The target is peptidase M15 from Comamonadaceae.

Target sequence: MREFLYSEIAVQYGLRNVPDRELLDVAIEAGTQLCSQLLEPIQQQFGRIHVRSGYRSFEVNAAGVNRHNCAADNRGFHTWDHASEHHGVGATACISVPRISRQVLLGLVPYESIAWWIHDHLPAWSHLEFFATPEHSDEVCFNIGWLEKPLKTMTTWRGGPRALHKCLPSVEDRVKLSQTLVNACGV

Starting binder sequence: GYALVKQAIDNFIDVFGMSYSEAIAFIEERIEVVEREARKADGDERRELESVVQAYKDVLKEVKARKAQ

The two are predicted to dock like this:
């Protein structure tokens, strides 16, 4: 299992980023589901993943709301040891996949293709959120989450806000785009 | 390789509705981007990137020919 407790926000602001001791097993269970159901299959298919952020304590998450695109009050589900009222226990990580980012840079795949591949191949997905990128960034960076009671939402901020789960390509088109993704980016 | 670039461009045209003029502009921009990446690379990586540039150039000719019809 990868180490998910590092937080650049925690280092920047001198904050603790560890699960509550009493809820450690909850955080481990949520993280295990995220890894086994989502991150490991992605790594198996597309090579090494880059974890940009994993677990965030409430304190660390609150520090990031205004400057680091963190959602308030665990609405992004980065605080893995705290169940949500309506969705239960869950975990989110922000990742990129360097092999995919490279082929998107080269123009060989649209970045949304990883969303269609996840939609069709990893049934445990709960939510994806693609960040808007700075003008000079080629990284394809996104939140991916597992929840006991999934949201089933995919959103993007790239090129303006869009609900990708509401504009899925046809099955035939997703198969073509996913095959192109596997051909260009698979290991 | 040529097949992958052709598949990518055909998908942009056929699935995303990119016009031939838009595809030409996209390809021309990507050639510049990939050439820049190739200059940063060496060995096998550079050769791979140079082959991607050539594939884009070949597909560009095809798209221009299709537009002219």
């Amino acid at each position: 299992m990868r180490e998910f407790l590092y937080s650049e926000i925690a280092v920047q602001y001198g904050l603790r980023n560890v699960p509550d001791r009493e809820l450690l097993d909850v955080a481990i269970e949520a993280g295990t589901q995220l890894c086994s159901q989502l991150l490991e299959p992605i790594q198996q298919q597309f090579g090494r993943i880059h974890v940009r952020s994993g677990y965030r304590s409430f304190e660390v998450n609150a520090a990031g709301v205004n400057r680091h695109n963190c959602a308030a009050d665990n609405r992004g589900f980065h605080t893995w040891d705290h169940a949500s009222e309506h969705h239960g226990v869950g975990a989110t990580a922000c990742i990129s996949v360097p092999r995919i980012s490279r082929q998107v840079l080269l123009g060989l795949v649209p970045y949304e293709s990883i969303a269609w591949w996840i939609h069709d191949h990893l049934p445990a997905w709960s939510h994806l959120e693609f960040f808007a990128t700075p003008e000079h960034s080629d990284e394809v960076c996104f939140n991916i989450g597992w929840l006991e009671k999934p949201l089933k939402t995919m959103t993007t901020w790239r090129g303006g806000p869009r609900a990708l789960h509401k504009c899925l390509p046809s099955v035939e088109d997703r198969v073509k785009l996913s095959q192109t993704l596997v051909n260009a980016c698979g290991v | 390789g040529y097949a992958l670039v052709k598949q990518a461009i055909d998908n942009f045209i056929d699935v995303f509705g990119m016009s031939y003029s838009e595809a030409i502009a996209f390809i021309e921009e990507r050639i510049e981007v990939v050439e820049r990446e190739a200059r940063k690379a060496d060995g096998d990586e550079r050769r791979e990137l140079e082959s991607v540039v050539q594939a884009y150039k070949d597909v560009l000719k095809e798209v221009k020919a299709r537009k002219a019809q």

Every structure and outcome here is computed rather than measured.

Is the binder predicted to be worse after N11Y than the incumbent, the best design so far?

Yes, it is predicted to bind worse. The mutation replaces a small amide in the binder's first helix with a bulky aromatic ring. Neither version can be placed reliably on the target, so contacts cannot explain the loss. The starting design remains the incumbent.

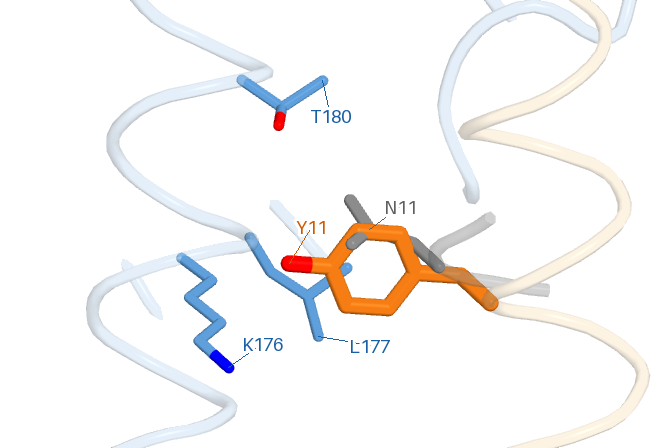
N11Y with target Lys176, Leu177 and Thr180, showing the old side chain in gray, the new one in orange and target residues in blue. These views use one predicted model apiece and draw its polar contacts as dashes; a bond that most other predictions lack is treated as absent in the text.

Compared with the incumbent, does the version with Q7H and N11M have improved binding?

No, predicted binding declines. Two amides in the first helix give way to an imidazole ring and a flexible, nonpolar chain. The binding arrangement stays uncertain, and neither mutation can be blamed individually. Both are dropped.

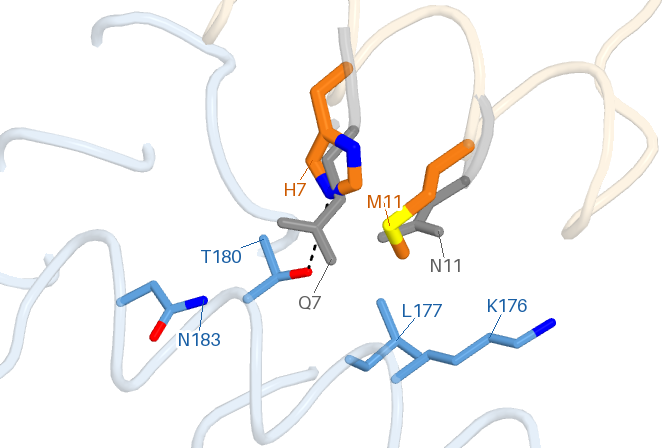
Q7H and N11M with target Lys176, Leu177, Thr180 and Asn183.

Do L4I and V15G together leave binding unchanged?

No, modelled binding goes down, and the pair is set aside. Isoleucine branches closer to the backbone than leucine, and glycine tends to loosen helices. The first helix may suffer as a result, though there are no dependable contacts to inspect.

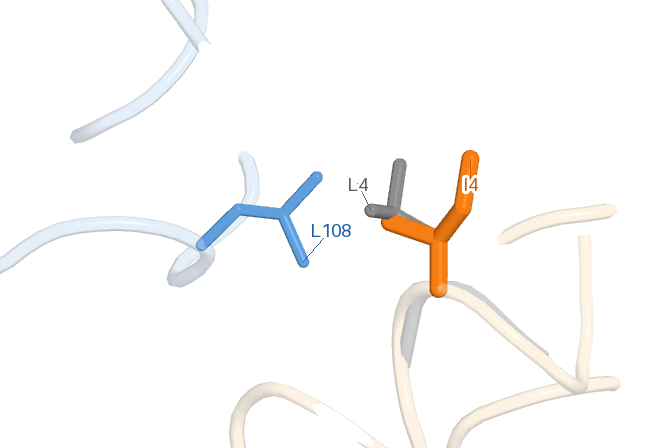
L4I with target Leu108, the old binder overlaid on the new pose.

A quick check on V5R with V34A: gain, loss or wash?

A predicted loss, so neither is kept. The first helix gains a long, charged side chain while the second loses some hydrophobic bulk. Either could disturb packing, but the complex is too uncertain to show it.

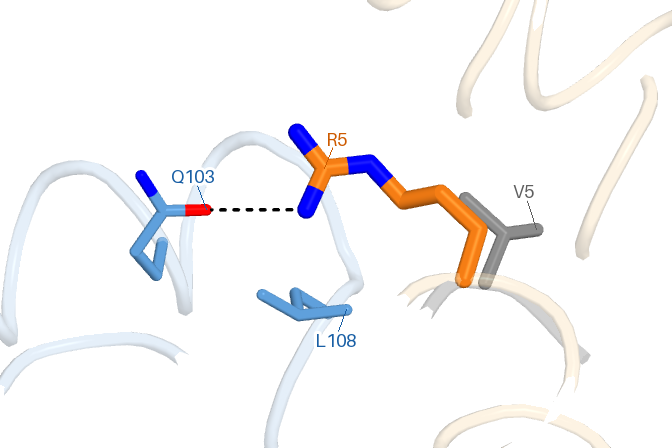
V5R with target Gln103 and Leu108.

Is binding better after E37H, or not?

Not better; it is predicted to be about the same. Histidine removes a negative charge from the second helix, and the binder still has no well-defined place on the target. The incumbent keeps Glu37.

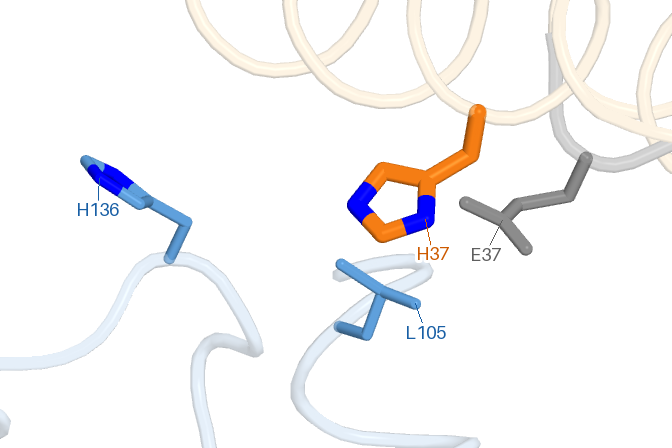
E37H with target Leu105 and His136.

Does L49W make this a worse binder than the incumbent?

Yes, it is expected to bind worse. Tryptophan keeps this position in the third helix hydrophobic but needs much more room. Without a trustworthy complex, crowding is only a guess. The binder retains Leu49.

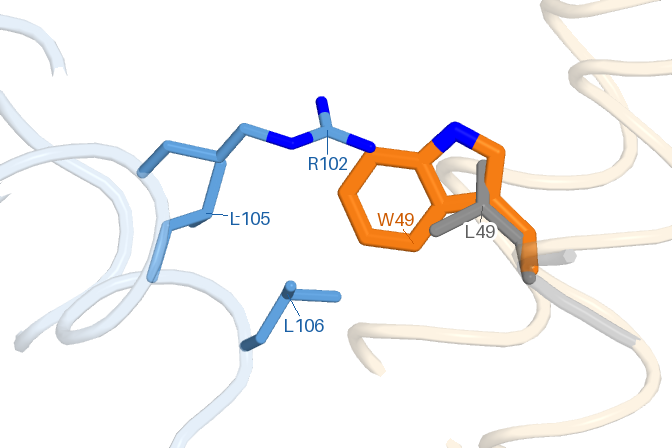
L49W with target Arg102, Leu105 and Leu106, the old binder overlaid on the new pose.

Set against the incumbent, does the version with F16A and L49Q bind any better?

No, computed binding declines. This step strips an aromatic ring from the first helix and makes a position in the third polar. Lost hydrophobic surface is a plausible cause, though the two effects cannot be separated. Neither mutation carries forward.

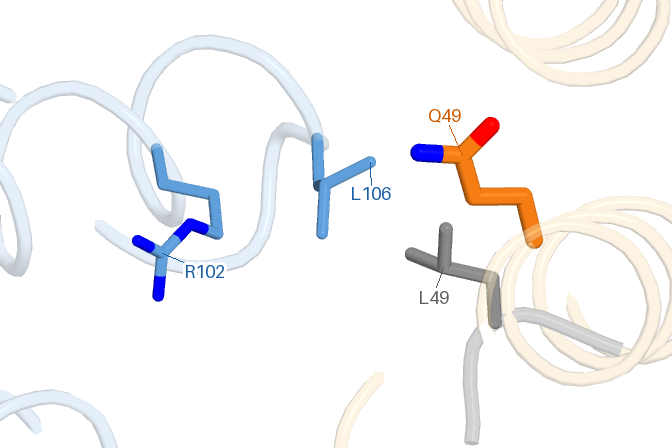
L49Q with target Arg102 and Leu106.

Does L4Y leave binding where it is?

No, predicted binding falls. Near the start of the first helix, a branched aliphatic side chain becomes a longer, flat one tipped with a hydroxyl. No reliable contacts account for the result, and the binder keeps Leu4.

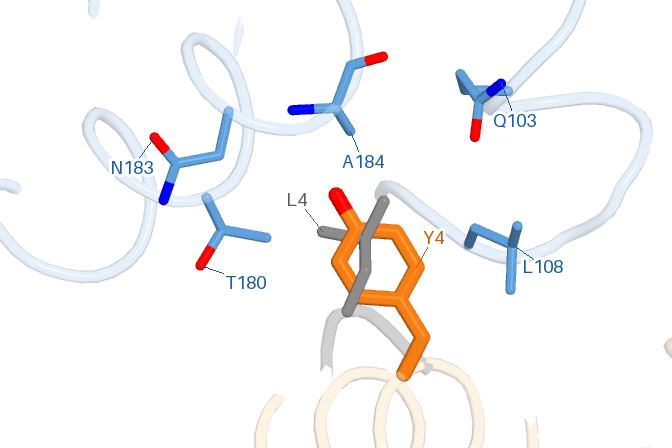
L4Y with target Gln103, Leu108, Thr180, Asn183 and Ala184.

Is V15N a gain, a loss or a wash?

A loss, by prediction, and it is discarded. Asparagine is close to valine in size but polar, which suggests that this spot on the first helix benefits from a nonpolar side chain. The binder's placement remains unresolved.

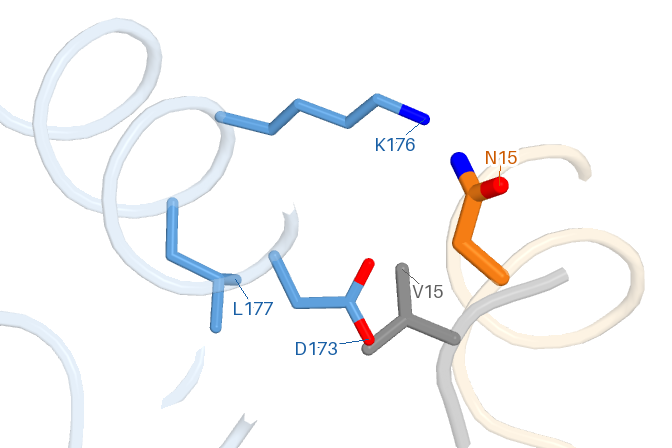
V15N with target Asp173, Lys176 and Leu177.

Is binding better after V15G alone, or not?

It is not; modelled binding is worse. Glycine is thus unfavorable even without L4I, perhaps because it removes valine's hydrophobic surface or makes the helix more flexible. The incumbent stands.

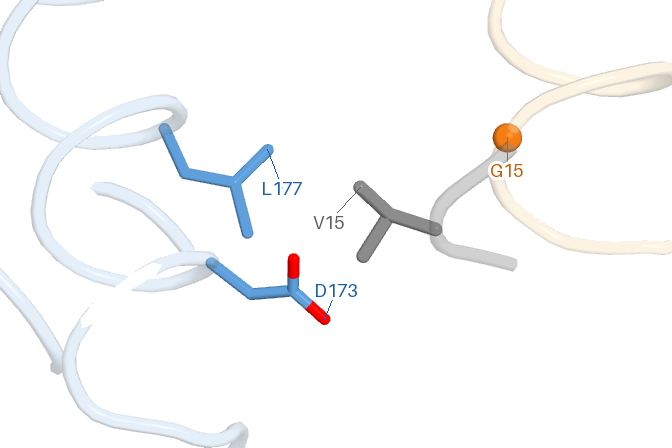
V15G with target Asp173 and Leu177.

Is the binder worse than the incumbent after V15Y?

Yes, it is predicted to bind worse, again with no settled placement. The binder's Val15 stays, having outranked a polar residue, a tiny one and a large aromatic one. A compact hydrophobic side chain appears to suit this position.

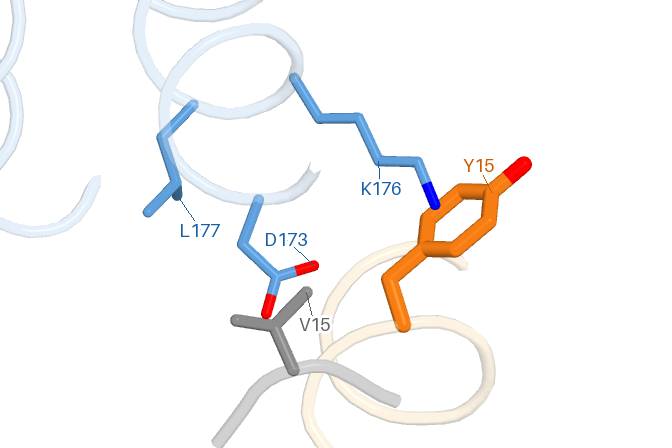
V15Y with target Asp173, Lys176 and Leu177.

Does the version carrying L4K and R30D improve on the incumbent?

No, expected binding declines. The first helix trades a hydrophobic residue for a positive charge, and a charge on the second flips from positive to negative. The uncertain structure cannot tell which matters, and both are dropped.

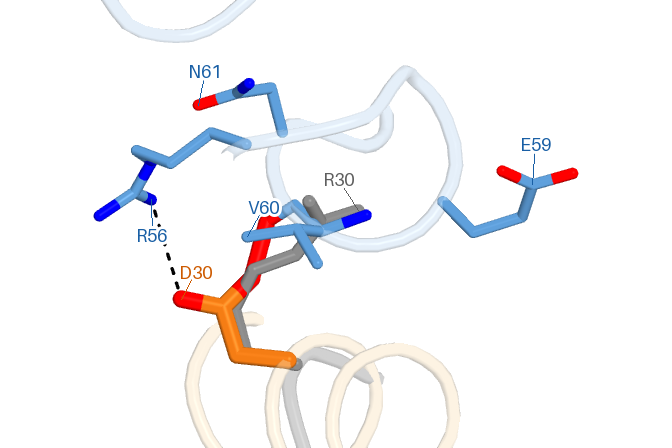
R30D with target Arg56, Glu59, Val60 and Asn61, the old binder overlaid on the new pose.

Do N11V and V52I leave binding unchanged?

No, predicted binding goes up sharply, and the binder now takes a well-defined position on the target. Its Val11, in the first helix, grazes target Leu177 and Thr180, while its Ile52, in the third, brushes target Leu106 and Leu108.

Both mutations add nonpolar surface near target leucines, but such light contacts hardly explain so large a gain. They may also help the binder's helices settle into a matching shape. The credit belongs to the pair, and this design becomes the incumbent.

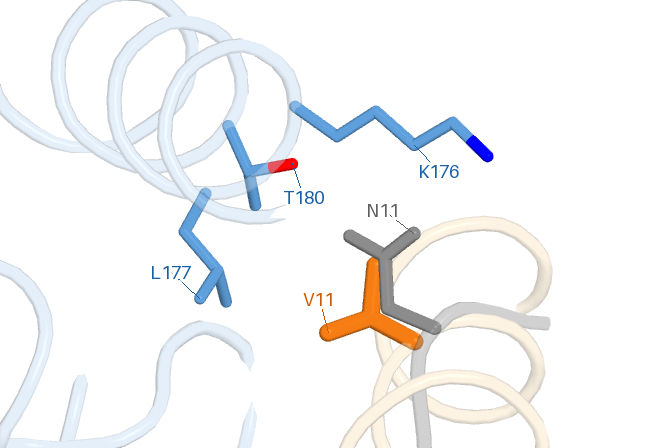
N11V with target Lys176, Leu177 and Thr180.

What about F12R: gain, loss or wash?

A large predicted gain. The binder's Phe12, in the first helix, rests against target Pro110. Arginine preserves that contact and adds hydrogen bonds to the backbone of target Gly107 and Val109.

The likely reason is that a loop leaves backbone carbonyls available to arginine's charged tip, while its hydrocarbon stem can still lie against proline. Binder Phe26 loses its contact with target Gly107, but the trade is favorable and F12R joins the incumbent.

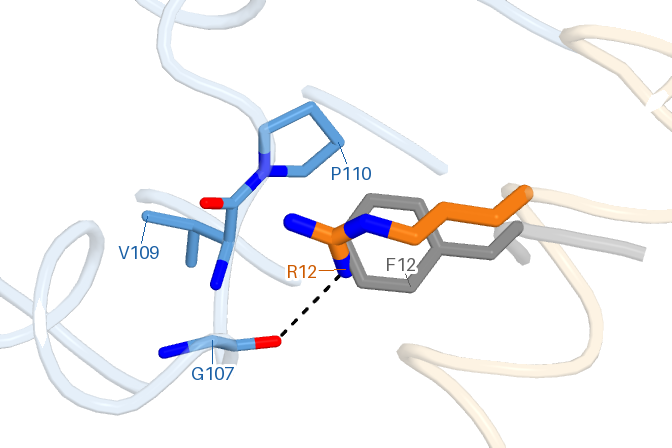
F12R with target Gly107, Val109 and Pro110.

Is binding better with G1M, or not?

Not better; computed binding is essentially unchanged. The binder's first residue sits in a loop, where neither glycine nor methionine makes lasting contact with the target. Packing between binder Val11 and target Leu177 is lost at no evident cost. The incumbent keeps Gly1.

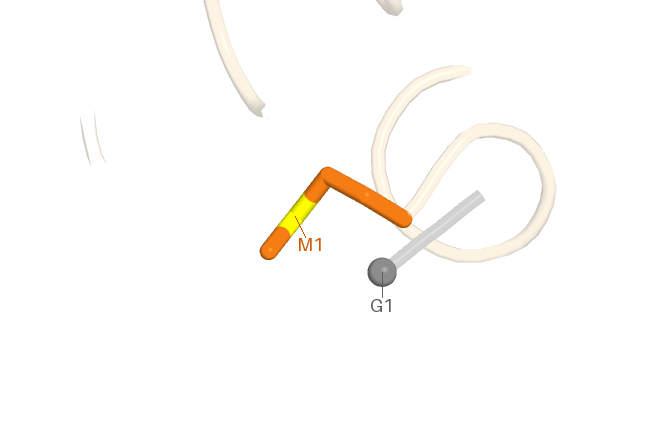
G1M, with no target residue near enough to be drawn.

Is the binder worse after A8N and V15Y than the incumbent is?

Yes, it is predicted to bind far worse. In the incumbent's first helix, Ala8 sits against target Leu108, and Val15 against target Pro169 and Asp173. With both replaced, the binder can no longer be placed reliably.

Asparagine may put a polar group against a hydrophobic leucine, and tyrosine may be too large for valine's space. V15Y is also unfavorable alone in the starting design, but its share of this loss is unknown. Neither is kept.

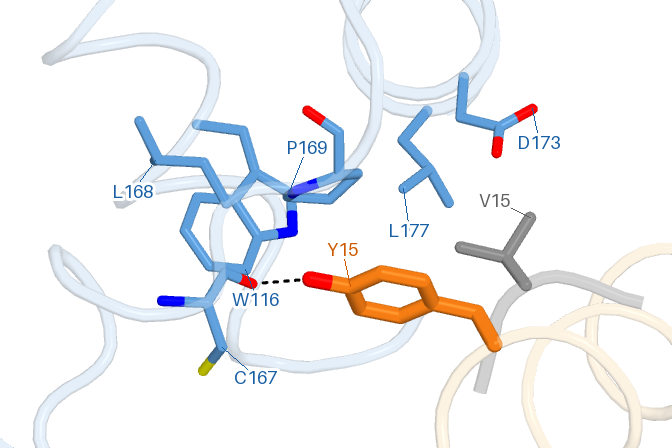
V15Y with target Trp116, Cys167, Leu168, Pro169, Asp173 and Leu177.

Compared with the incumbent, does the F16L version have improved binding?

Yes, predicted binding improves. In the first helix, binder Phe16 lies against target Pro110, Glu112 and Leu177. Leucine keeps the two nonpolar partners and gives up the glutamate.

Other contacts along the helix change too. Binder Leu4 now meets target Asn183 and Ala184, and binder Gln7 switches its hydrogen bond from target Thr180 to Asn183. Meanwhile, binder Arg12 loses its bond to the backbone of target Val109, and binder Val15 leaves target Pro169. The smaller side chain may let the whole helix seat itself better. F16L is carried forward.

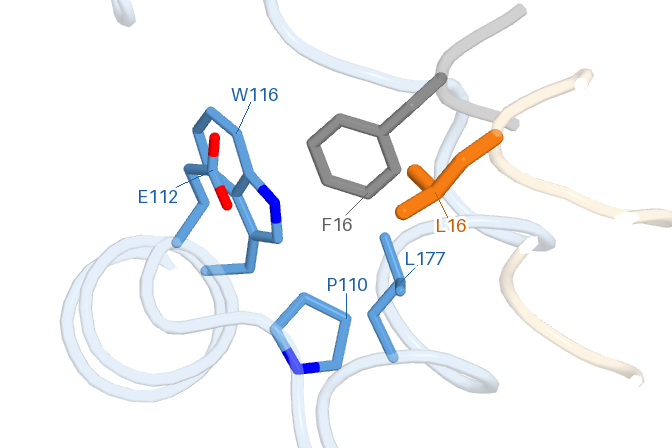
F16L with target Pro110, Glu112, Trp116 and Leu177.

Does Q7Y leave binding unchanged?

No, modelled binding drops steeply. Binder Gln7, in the first helix, touches target Thr180 and Asn183 and hydrogen-bonds to the latter. Tyrosine touches and bonds to Thr180 alone. Binder Leu4 also loses target Asn183 and Ala184, and binder Val15 loses target Lys176.

The rigid ring probably nudges the helix out of position, at a cost the replacement hydrogen bond cannot repay. The mutation is dropped.

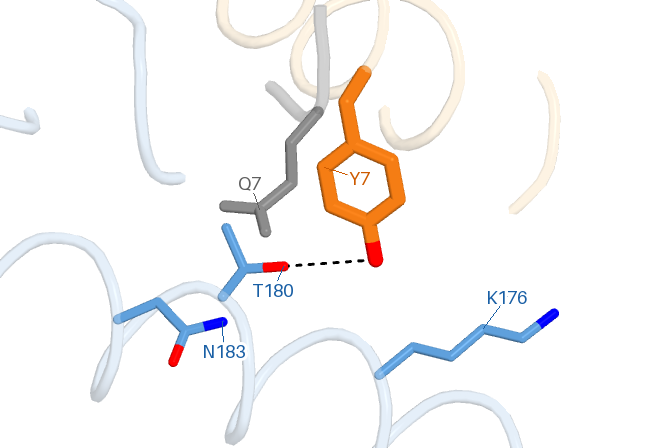
Q7Y with target Lys176, Thr180 and Asn183.

Which design comes out best overall?

The one carrying N11V, F12R, F16L and V52I. It is predicted to bind far better than the start, through a confidently modelled interface.

Its sequence: GYALVKQAIDVRIDVLGMSYSEAIAFIEERIEVVEREARKADGDERRELESIVQAYKDVLKEVKARKAQ

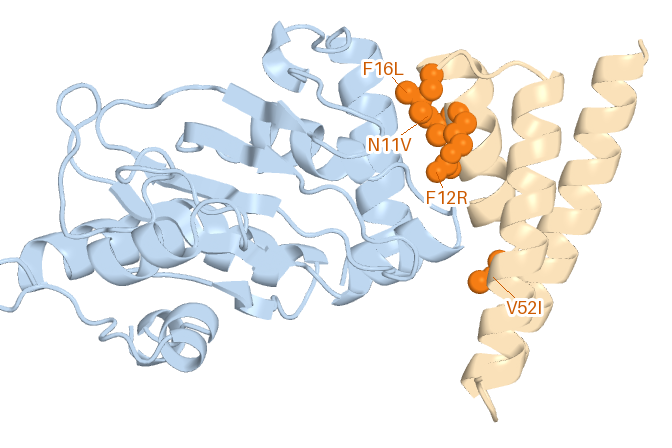
The whole final complex, with the target in pale blue, the binder in pale orange and side chains that differ from the start as orange spheres.

What does this target want from a binder?

The predictions favor modestly sized nonpolar side chains along the binder's first helix. Leu4 meets target Asn183 and Ala184, Ala8 meets target Leu108, and binder Val11, Val15 and Leu16 gather around target Leu177. Flexible hydrogen-bonding residues sit among them: Gln7 reaches target Asn183, and Arg12 bonds to the backbone of target Gly107 while resting on Pro110.

The other helices cover the target's stretch from Arg102 to Gly107. Binder Phe26, Val33, Val34 and Leu49 supply hydrophobic packing, binder Arg30 and Tyr56 hydrogen-bond to the target's backbone, and binder Glu37 and Glu45 form salt bridges with target Arg102. These roles rest mainly on the final modelled structure, and the benefit of binder Ile52 is seen only together with Val11.

The predictions disfavor tyrosine at binder positions 4, 7, 11 and 15, glycine or asparagine at 15, and tryptophan at 49. They lean toward compact aliphatic groups against the target's leucines and a long hydrogen-bond donor facing its loop.